# Engineering an antibody Fv against Plasmodium falciparum thioredoxin 2

The target was the thioredoxin domain of thioredoxin 2 from Plasmodium falciparum.

Target sequence: LRMFKKVPRLQQNGSNIINGVNMKNTVIVLYFFAKWCQACTMQSTEMDKLQKYYGKRIYLLKVDLDKNESLARKFSVKSLPTIILLKNKTMLARKDHFVSSNDLIALIKKHL

Starting heavy chain (HC) and light chain (LC), each numbered sequentially: VH: QVQLQESGPGLVKPSETLSLTCTVSGFSGELLVIHWVRQAPGKGLEWLGVIDDEGDTSYNTPFTSRLTISVDTSKNQFSLKLSSVTAADTAVYYCAREFFGELDHWGQGTLVTVSS VL: EIVLTQSPDFQSVTPKEKVTITCRASQSVGMYLHWYQQKPDQSPKLLIKHATILVSGIPSRFSGSGSGTDFTLTINSLEAEDAATYYCQQAHNTLYTFGQGTKLEIK

Co-folded model of the target and the binder:
């Protein structure tokens, strides 16, 4: 894990985060990727499966690193893919490598 | 914006230790990965090594016995020490910040001359 | 060690010309290849990241292409201010390396 313990404020590019989503008690899934990231092709497929499984019970934000460098820096993203689970401004989990949809499904169930 | 500033003595005697500091400011308080790169007069860029915010380092192979890179996270200061210097170590020394492999911010550089 | 070999070492060019600089890696670096511009007495400046992505604020006449071992930096219509030395750099592993540099001068 990285050295920070607080979730950065999500106000930068807020339209991606606050656009019609009730942040209270919603599990937010930040998925950082880039087109040059080889493993991200496989991860994107798993993120699609995750979205299909949970539907509106989660809010999946697919964050293109090259268009959102400020947000990536705020979350100290140093490798791709990176998946961060948030709820009520609290970081629930962080994965700095490929992770299957099944593992993410199980992880999210703990916090629903 | 992120700013990097190298500092240290401009003249070092042969066989002694070259010691430089890179001070980083203007960042949002997250992780810093700092590289040191040097450039001998009229020559190309030479990568020396890197340190991350946890203190883990990697050094270019010719320098593994002489180079130490360290960090004081309380001051956001990064240090380079190169022991047993010779005239071949005369160069402009840069510190630079990494973001996913690219060095996106560089200090202005500081010339270190190794001479008697 | 991954060796990056640039070509040419030096080129004298006329304004408005298209300029091509190549960088060849001794082994595959995927897309982890970056390009820098360095003007006399200045620090290097990042131009292209990850082989093809133009850095914000860099003029659109600059572009990059390639993957694996063969990479190209192109300046489509050279301007006088582009006289500089250009370096490629790989980040495939923790031991970064730079190409030897390509110096461009204006005729």
């Amino acid at each position: 894990l990285r050295m920070f313990k607080k979730v950065p404020r999500l106000q930068q590019n807020g339209s991606n985060i606050i656009n019609g989503v009730n942040m209270k008690n919603t599990v937010i899934v930040l998925y950082f990727f880039a087109k040059w990231c080889q493993a991200c092709t496989m991860q994107s497929t798993e993120m699609d499966k995750l979205q299909k499984y949970y539907g509106k019970r989660i809010y999946l934000l697919k964050v293109d690193l090259d268009k959102n460098e400020s947000l990536a820096r705020k979350f100290s993203v140093k490798s791709l893919p990176t998946i961060i689970l948030l709820k009520n401004k609290t970081m629930l989990a962080r994965k700095d490598h490929f992770v299957s949809s099944n593992d993410l499904i199980a992880l999210i169930k703990k916090h629903l | 914006q992120v700013q990097l500033q190298e500092s240290g003595p401009g003249l070092v005697k042969p066989s002694e230790t070259l010691s430089l500091t890179c001070t980083v400011s203007g960042f949002s308080g997250e992780l810093l990965v700092i590289h040191w790169v040097r450039q001998a007069p009229g020559k190309g860029l030479e990568w020396l090594g890197v340190i991350d915010d946890e203190g883990d380092t990697s050094y270019n192979t010719p320098f593994t016995s002489r180079l130490t890179i360290s960090v004081d996270t309380s001051k956001n200061q990064f240090s380079l020490k190169l022991s047993s210097v010779t005239a071949a170590d005369t160069a402009v020394y840069y510190c630079a910040r990494e973001f996913f492999g690219e060095l996106d911010h560089w200090g202005q550089g500081t010339l270190v001359t190794v001479s008697s | 060690e991954i060796v990056l070999t640039q070509s040419p070492d030096f080129q004298s060019v006329t304004p408005k010309e298209k300029v091509t600089i190549t960088c060849r890696a001794s082994q595959s670096v995927g897309m982890y290849l970056h390009w820098y511009q360095q003007k006399p007495d200045q620090s290097p400046k990042l131009l292209i990241k990850h082989a093809t992505i133009l850095v914000s604020g860099i003029p659109s006449r600059f572009s990059g292409s390639g993957s694996g071992t063969d990479f190209t930096l192109t300046i489509n219509s050279l301007e006088a201010e582009d006289a500089a030395t250009y370096y490629c750099q790989q980040a495939h592993n923790t031991l970064y390396t730079f190409g030897q540099g390509t110096k461009l001068e204006i005729k």

All structures here were predicted by computer, and all outcomes were calculated from their interfaces rather than measured.

## 1. HC R97→D + LC M31→V

HC R97→D + LC M31→V was expected to leave the strength of the complex about unchanged. In CDR-H3, HC R97 had placed a positive charge near target R73, and aspartate turned that repulsion into a salt bridge. LC residue 31, in CDR-L1, only grazed target W36 before and after.

CDR-H1 gained contacts with target L1, M3 and S76, while LC I53 lost its packing against target K35. The contacts did not explain why these apparent gains brought no advantage. The starting design remained the baseline, the best design so far and the parent of the next candidate.

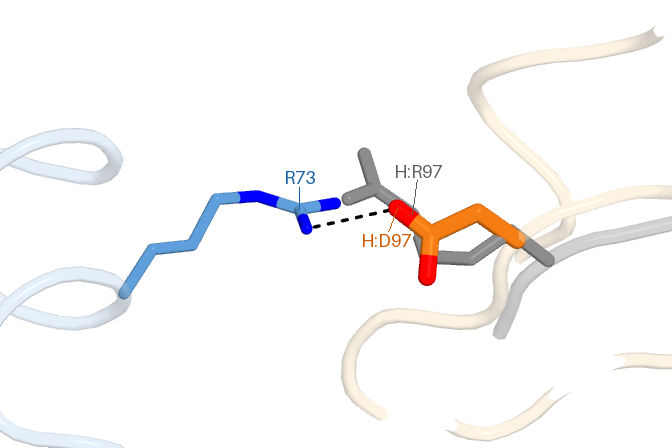
HC R97→D beside target R73, with the old side chain in gray, the new one in orange and the target in blue. Here and below, any dashes link polar atoms that lie close in one sampled model; the text counts only contacts that most of the models share.

## 2. HC E54→W + LC M31→Y

The candidate carrying HC E54→W + LC M31→Y was predicted to bind more weakly than the baseline. HC E54, in CDR-H2, had made no stable contact, and LC M31 had only brushed target W36. With both aromatic rings present, the Fv could not be placed reliably on the target. Added bulk may have been responsible, but neither substitution was isolated, and both were dropped.

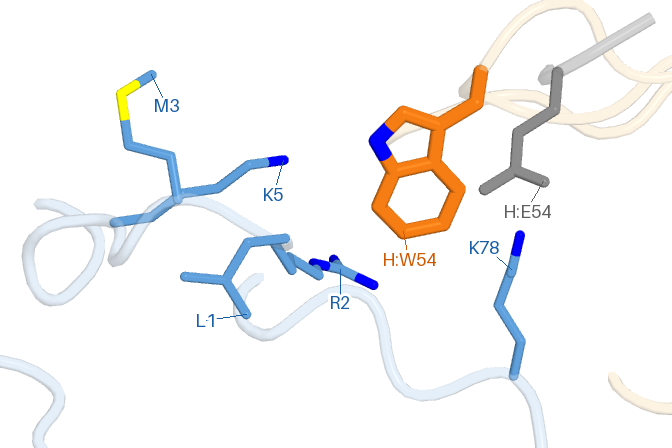
HC E54→W with target L1, R2, M3, K5 and K78.

## 3. LC H50→I

With LC H50→I installed, the Fv was modelled as an inferior binder. This CDR-L2 histidine had rested against target W36, whereas the isoleucine variant gave no trustworthy binding arrangement. A branched aliphatic side chain may be a poor replacement for a flat, polar ring beside tryptophan. Histidine was retained.

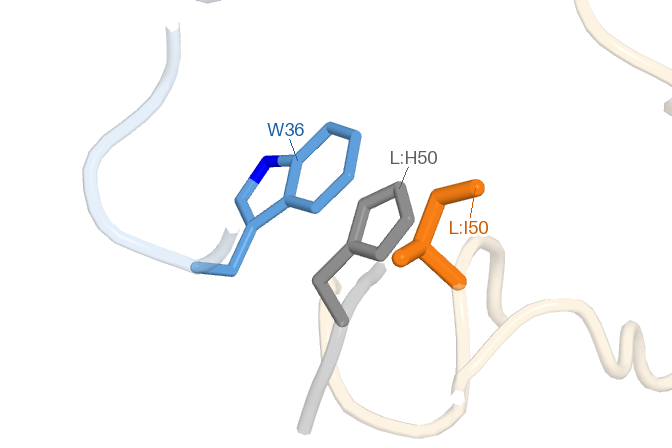
LC H50→I with target W36.

## 4. LC T52→D

LC T52→D amounted to a slight gain in predicted binding. Threonine at this CDR-L2 position had scarcely reached target K35, but aspartate formed a salt bridge with it. The benefit probably came from giving the lysine a complementary charge with little change in side-chain size. This candidate became the baseline.

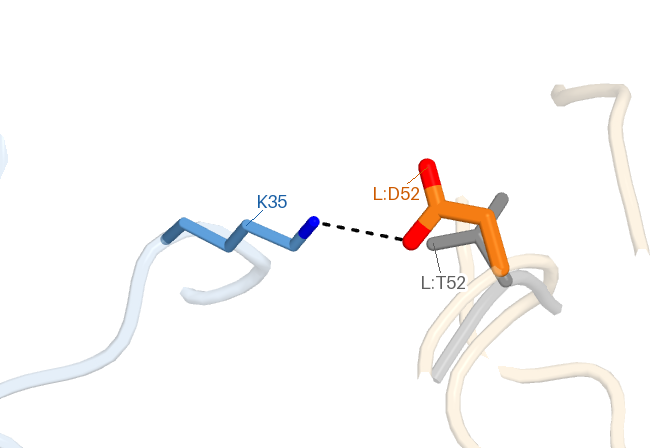
LC T52→D with target K35.

## 5. HC F99→Y + HC E102→K

HC F99→Y + HC E102→K made the Fv, by prediction, a far tighter binder than the baseline. Both positions lay in CDR-H3. HC F99 had packed against the helical target residues E69 and R73. Tyrosine kept those contacts, also reached target L65, and formed a hydrogen bond to the backbone of target V77, plausibly through its added hydroxyl.

HC E102 had held a negative charge near target E69, and lysine replaced that repulsion with a salt bridge, although HC D104 now lay close to the same glutamate. Both substitutions made chemical sense, but this comparison could not divide the credit. They entered the baseline together.

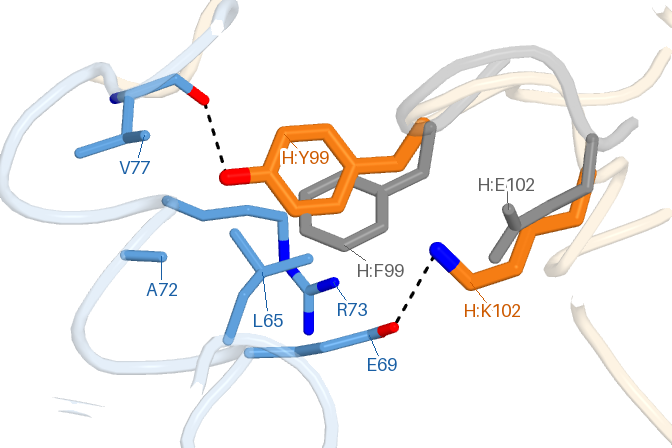
HC F99→Y + HC E102→K with target L65, E69, A72, R73 and V77.

## 6. HC E54→K

HC E54→K was expected to leave the complex about as stable as before. In the current baseline, HC E54 formed a salt bridge with target K78. Lysine put like charges together instead, and the Fv shifted on the target. That this reversal cost so little suggested that the bridge was dispensable. The baseline stood.

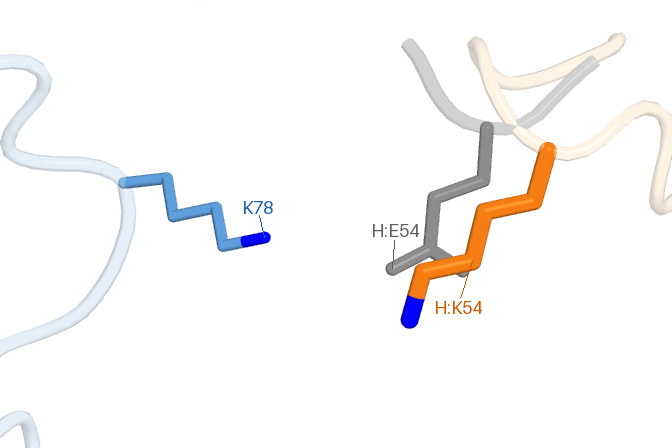
HC E54→K with target K78.

## 7. LC I53→V

The LC I53→V candidate was computed to bind about as strongly as the baseline. In CDR-L2, isoleucine had packed against target K35 and D66, while the shorter valine reached only D66. The Fv moved, and a baseline salt bridge between HC D104 and target R73 disappeared. Neither lost contact seemed essential, but valine offered no advantage and was not kept.

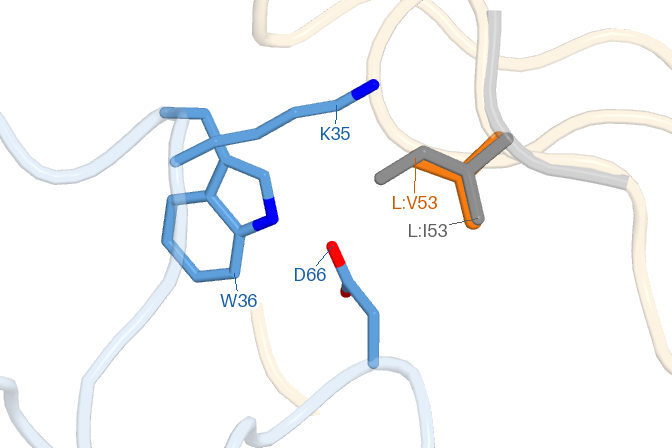
LC I53→V with target K35, W36 and D66.

## 8. HC E54→D + LC I53→V

With HC E54→D + LC I53→V in place, the Fv was predicted to be a roughly equivalent binder. Aspartate preserved the negative charge but lost the bridge to target K78, perhaps through its shorter reach. Valine again touched only target D66. Target W36 gained a hydrogen bond from LC H50 and lost its packing with LC M31. These changes were either minor or offsetting, and neither substitution was adopted.

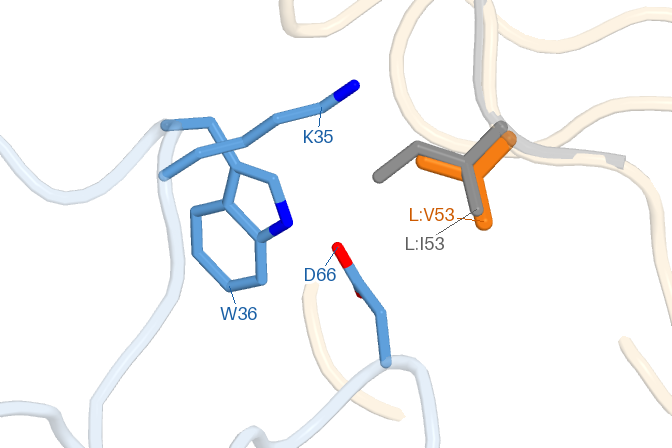
LC I53→V with target K35, W36 and D66.

## 9. HC E54→K + LC A91→G

HC E54→K + LC A91→G made little difference to modelled binding. The bridge to target K78 was lost, and this time the new lysine had no stable partner. LC residue 91, in CDR-L3, made no lasting contact as either alanine or glycine. LC H50 gained a hydrogen bond to target W36, while HC E30 and HC D104 lost their contacts with target R73. The baseline was unchanged.

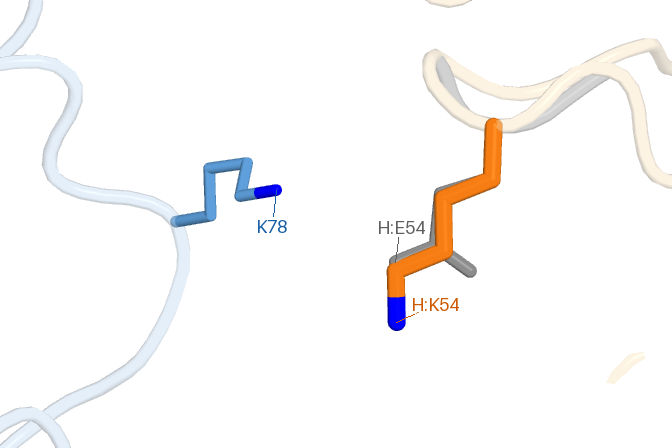
HC E54→K with target K78.

## 10. LC H50→F + LC I53→V

LC H50→F + LC I53→V was predicted to make the Fv a far looser binder. The original residues had covered target W36, K35 and D66, but the candidate's placement was too uncertain to assign new contacts. Because valine alone had been tolerated in candidate 7, phenylalanine was the likely cause. Aromaticity was apparently insufficient beside target W36, where histidine's smaller size or polar nitrogens may have mattered. The pair was discarded.

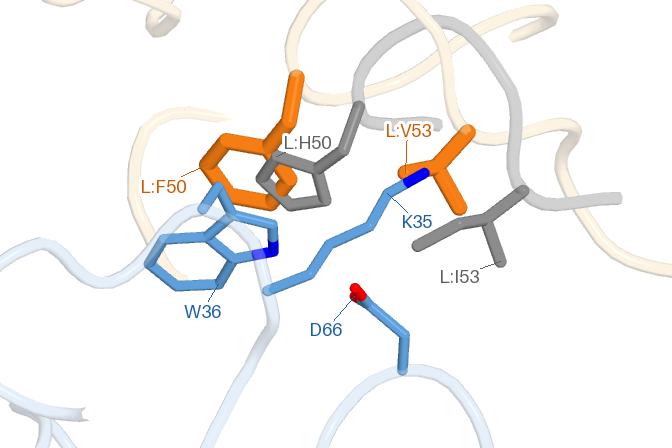
LC H50→F + LC I53→V with target K35, W36 and D66.

## 11. HC K102→T

HC K102→T was expected to weaken the complex. Short, uncharged threonine lost the salt bridge to target E69 and found no steady replacement. The Fv shifted, and HC Y99 lost both its packing against target E69 and R73 and its hydrogen bond to target V77.

A new backbone hydrogen bond between HC L31 and target K78, and a salt bridge between HC E54 and target R2, did not compensate. HC K102 thus appeared to help position its loop as well as supply charge, and it was retained.

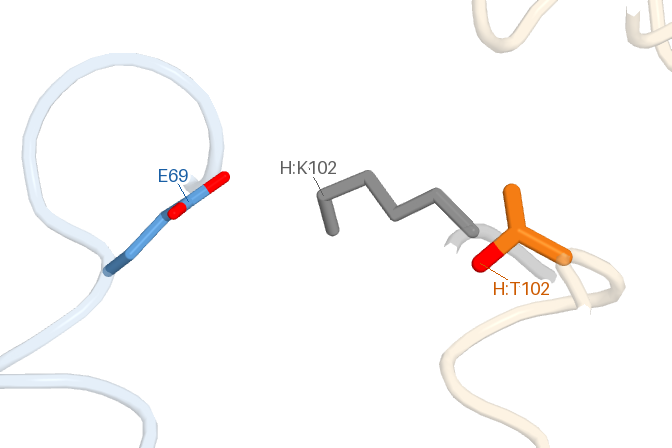
HC K102→T with target E69.

## 12. HC S28→Y + HC G29→V

The candidate with HC S28→Y + HC G29→V was computed to bind about as well as the baseline. Neither CDR-H1 position engaged the target consistently, before or after, and HC E30 lost its packing against target R73. Larger side chains apparently added no useful interface here, and they were not carried forward.

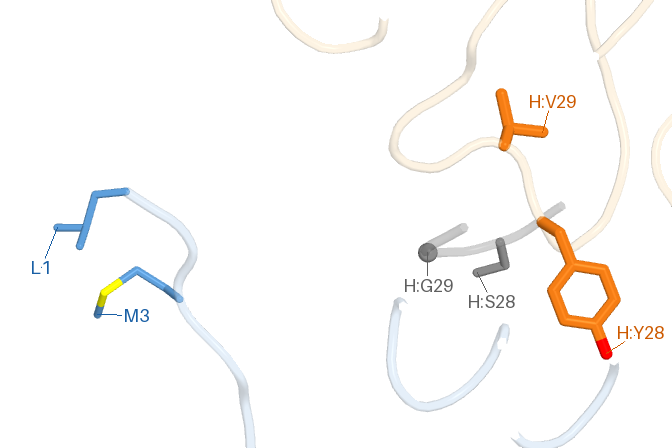
HC S28→Y + HC G29→V with target L1 and M3.

## 13. HC Y99→M + LC I53→E

With HC Y99→M + LC I53→E installed, the Fv was modelled as a greatly inferior binder. No dependable structure of the complex emerged, so only the old contacts offered clues. Methionine lacked the ring and hydroxyl with which tyrosine could engage target L65, E69, R73 and V77. Glutamate introduced a negative charge where isoleucine had touched target D66 as well as K35. Either change, or both, could have caused the loss, and neither was kept.

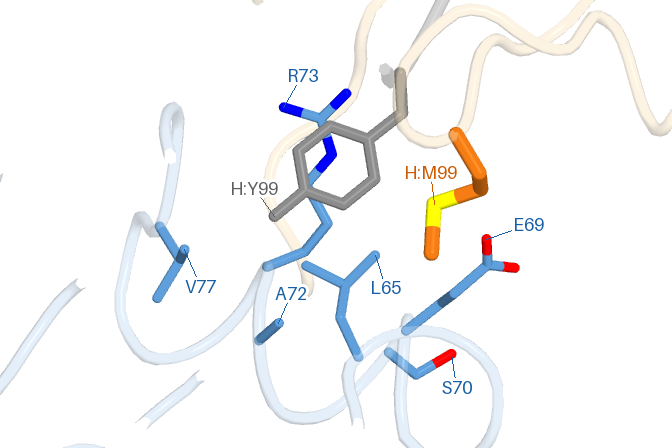
HC Y99→M with target L65, E69, S70, A72, R73 and V77.

## 14. HC F100→M

HC F100→M was probably a loss for predicted binding. This CDR-H3 phenylalanine had nestled among target W36, L65 and the loop from V77 to L80. Methionine preserved that packing except at L65, but the Fv moved and the framework residue LC K49 lost its salt bridge to target E69. A rigid ring may have filled this largely hydrophobic site better than a flexible chain. Phenylalanine stayed.

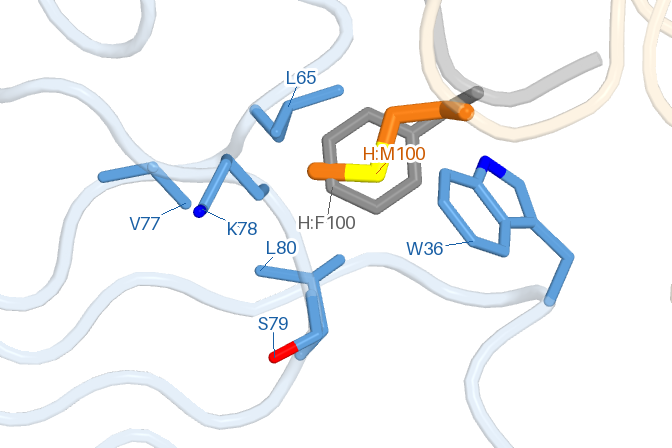
HC F100→M with target W36, L65, V77, K78, S79 and L80.

## 15. HC E54→K + LC M31→A

HC E54→K + LC M31→A yielded a slightly tighter binder in the prediction. Lysine gave up the bridge to target K78, and alanine only skimmed target W36, where methionine had packed. The Fv shifted, and HC E30 and HC D104 lost contact with target R73.

These losses did not explain the improvement. Since HC E54→K alone had been neutral, LC M31→A probably contributed, although it was never tried without the lysine. Both entered the baseline.

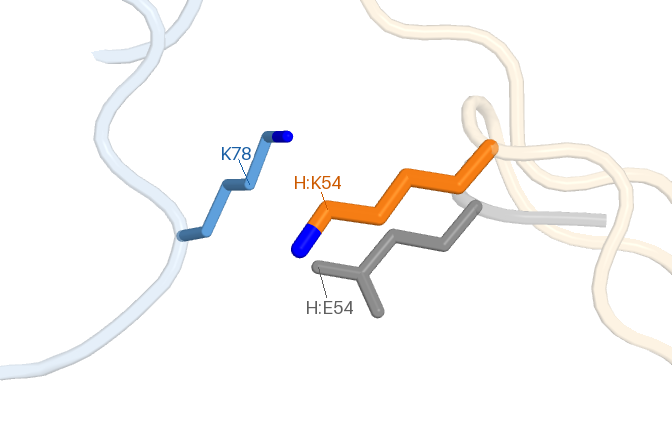
HC E54→K with target K78.

## 16. LC H50→M

LC H50→M was expected to weaken the complex severely. Histidine had packed against target W36, and with methionine the Fv had no well-defined position on the target. Like isoleucine and phenylalanine, methionine offered hydrophobic surface without a compact, polar ring, suggesting that hydrophobicity alone could not serve here. The substitution was rejected.

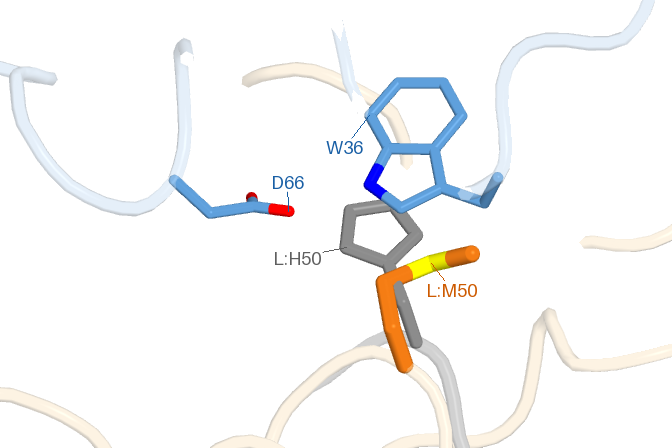
LC H50→M with target W36 and D66.

## The final design and the target's preferences

Candidate 15 was the best overall, carrying HC E54→K + HC F99→Y + HC E102→K + LC M31→A + LC T52→D. It was predicted to bind far better than the starting Fv, with moderate confidence in the modelled interface.

Final sequences: VH: QVQLQESGPGLVKPSETLSLTCTVSGFSGELLVIHWVRQAPGKGLEWLGVIDDKGDTSYNTPFTSRLTISVDTSKNQFSLKLSSVTAADTAVYYCAREYFGKLDHWGQGTLVTVSS VL: EIVLTQSPDFQSVTPKEKVTITCRASQSVGAYLHWYQQKPDQSPKLLIKHADILVSGIPSRFSGSGSGTDFTLTINSLEAEDAATYYCQQAHNTLYTFGQGTKLEIK

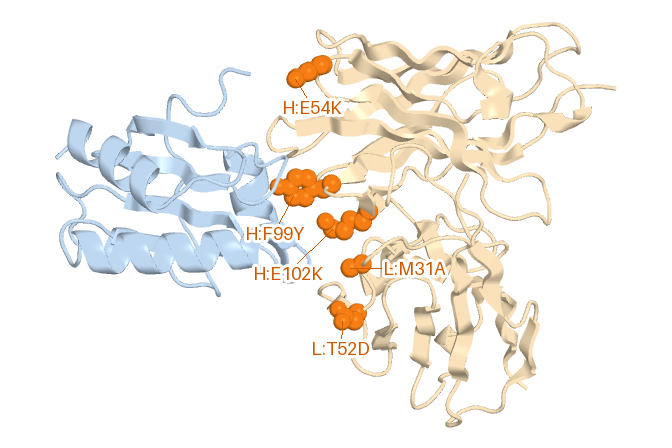
The whole final complex, with the target in pale blue, the binder in pale orange and side chains that differ from the start as orange spheres.

The predictions favored an interface centered on CDR-H3. Tyrosine at HC 99 combined packing on the target helix with a hydrogen bond to target V77, and lysine at HC 102 complemented target E69. At HC 100, phenylalanine was probably preferable to methionine among target W36, L65 and L80.

On the light chain, they favored histidine at LC 50 against target W36 and, more modestly, aspartate at LC 52 opposite target K35. Alanine at LC 31 helped slightly in combination with lysine at HC 54. LC Y32 against target W36, LC K49 against target D66 and E69, and HC D53 against target K78 also formed part of the interface but were never varied.

The predictions argued against hydrophobic replacements for LC H50, removal of the positive charge at HC 102, paired bulky aromatics at HC 54 and LC 31, and methionine at HC 99 combined with glutamate at LC 53. Charge pairing appeared useful at target E69 and K35, whereas salt bridges from HC 54 or HC 97 brought no evident gain in predicted binding.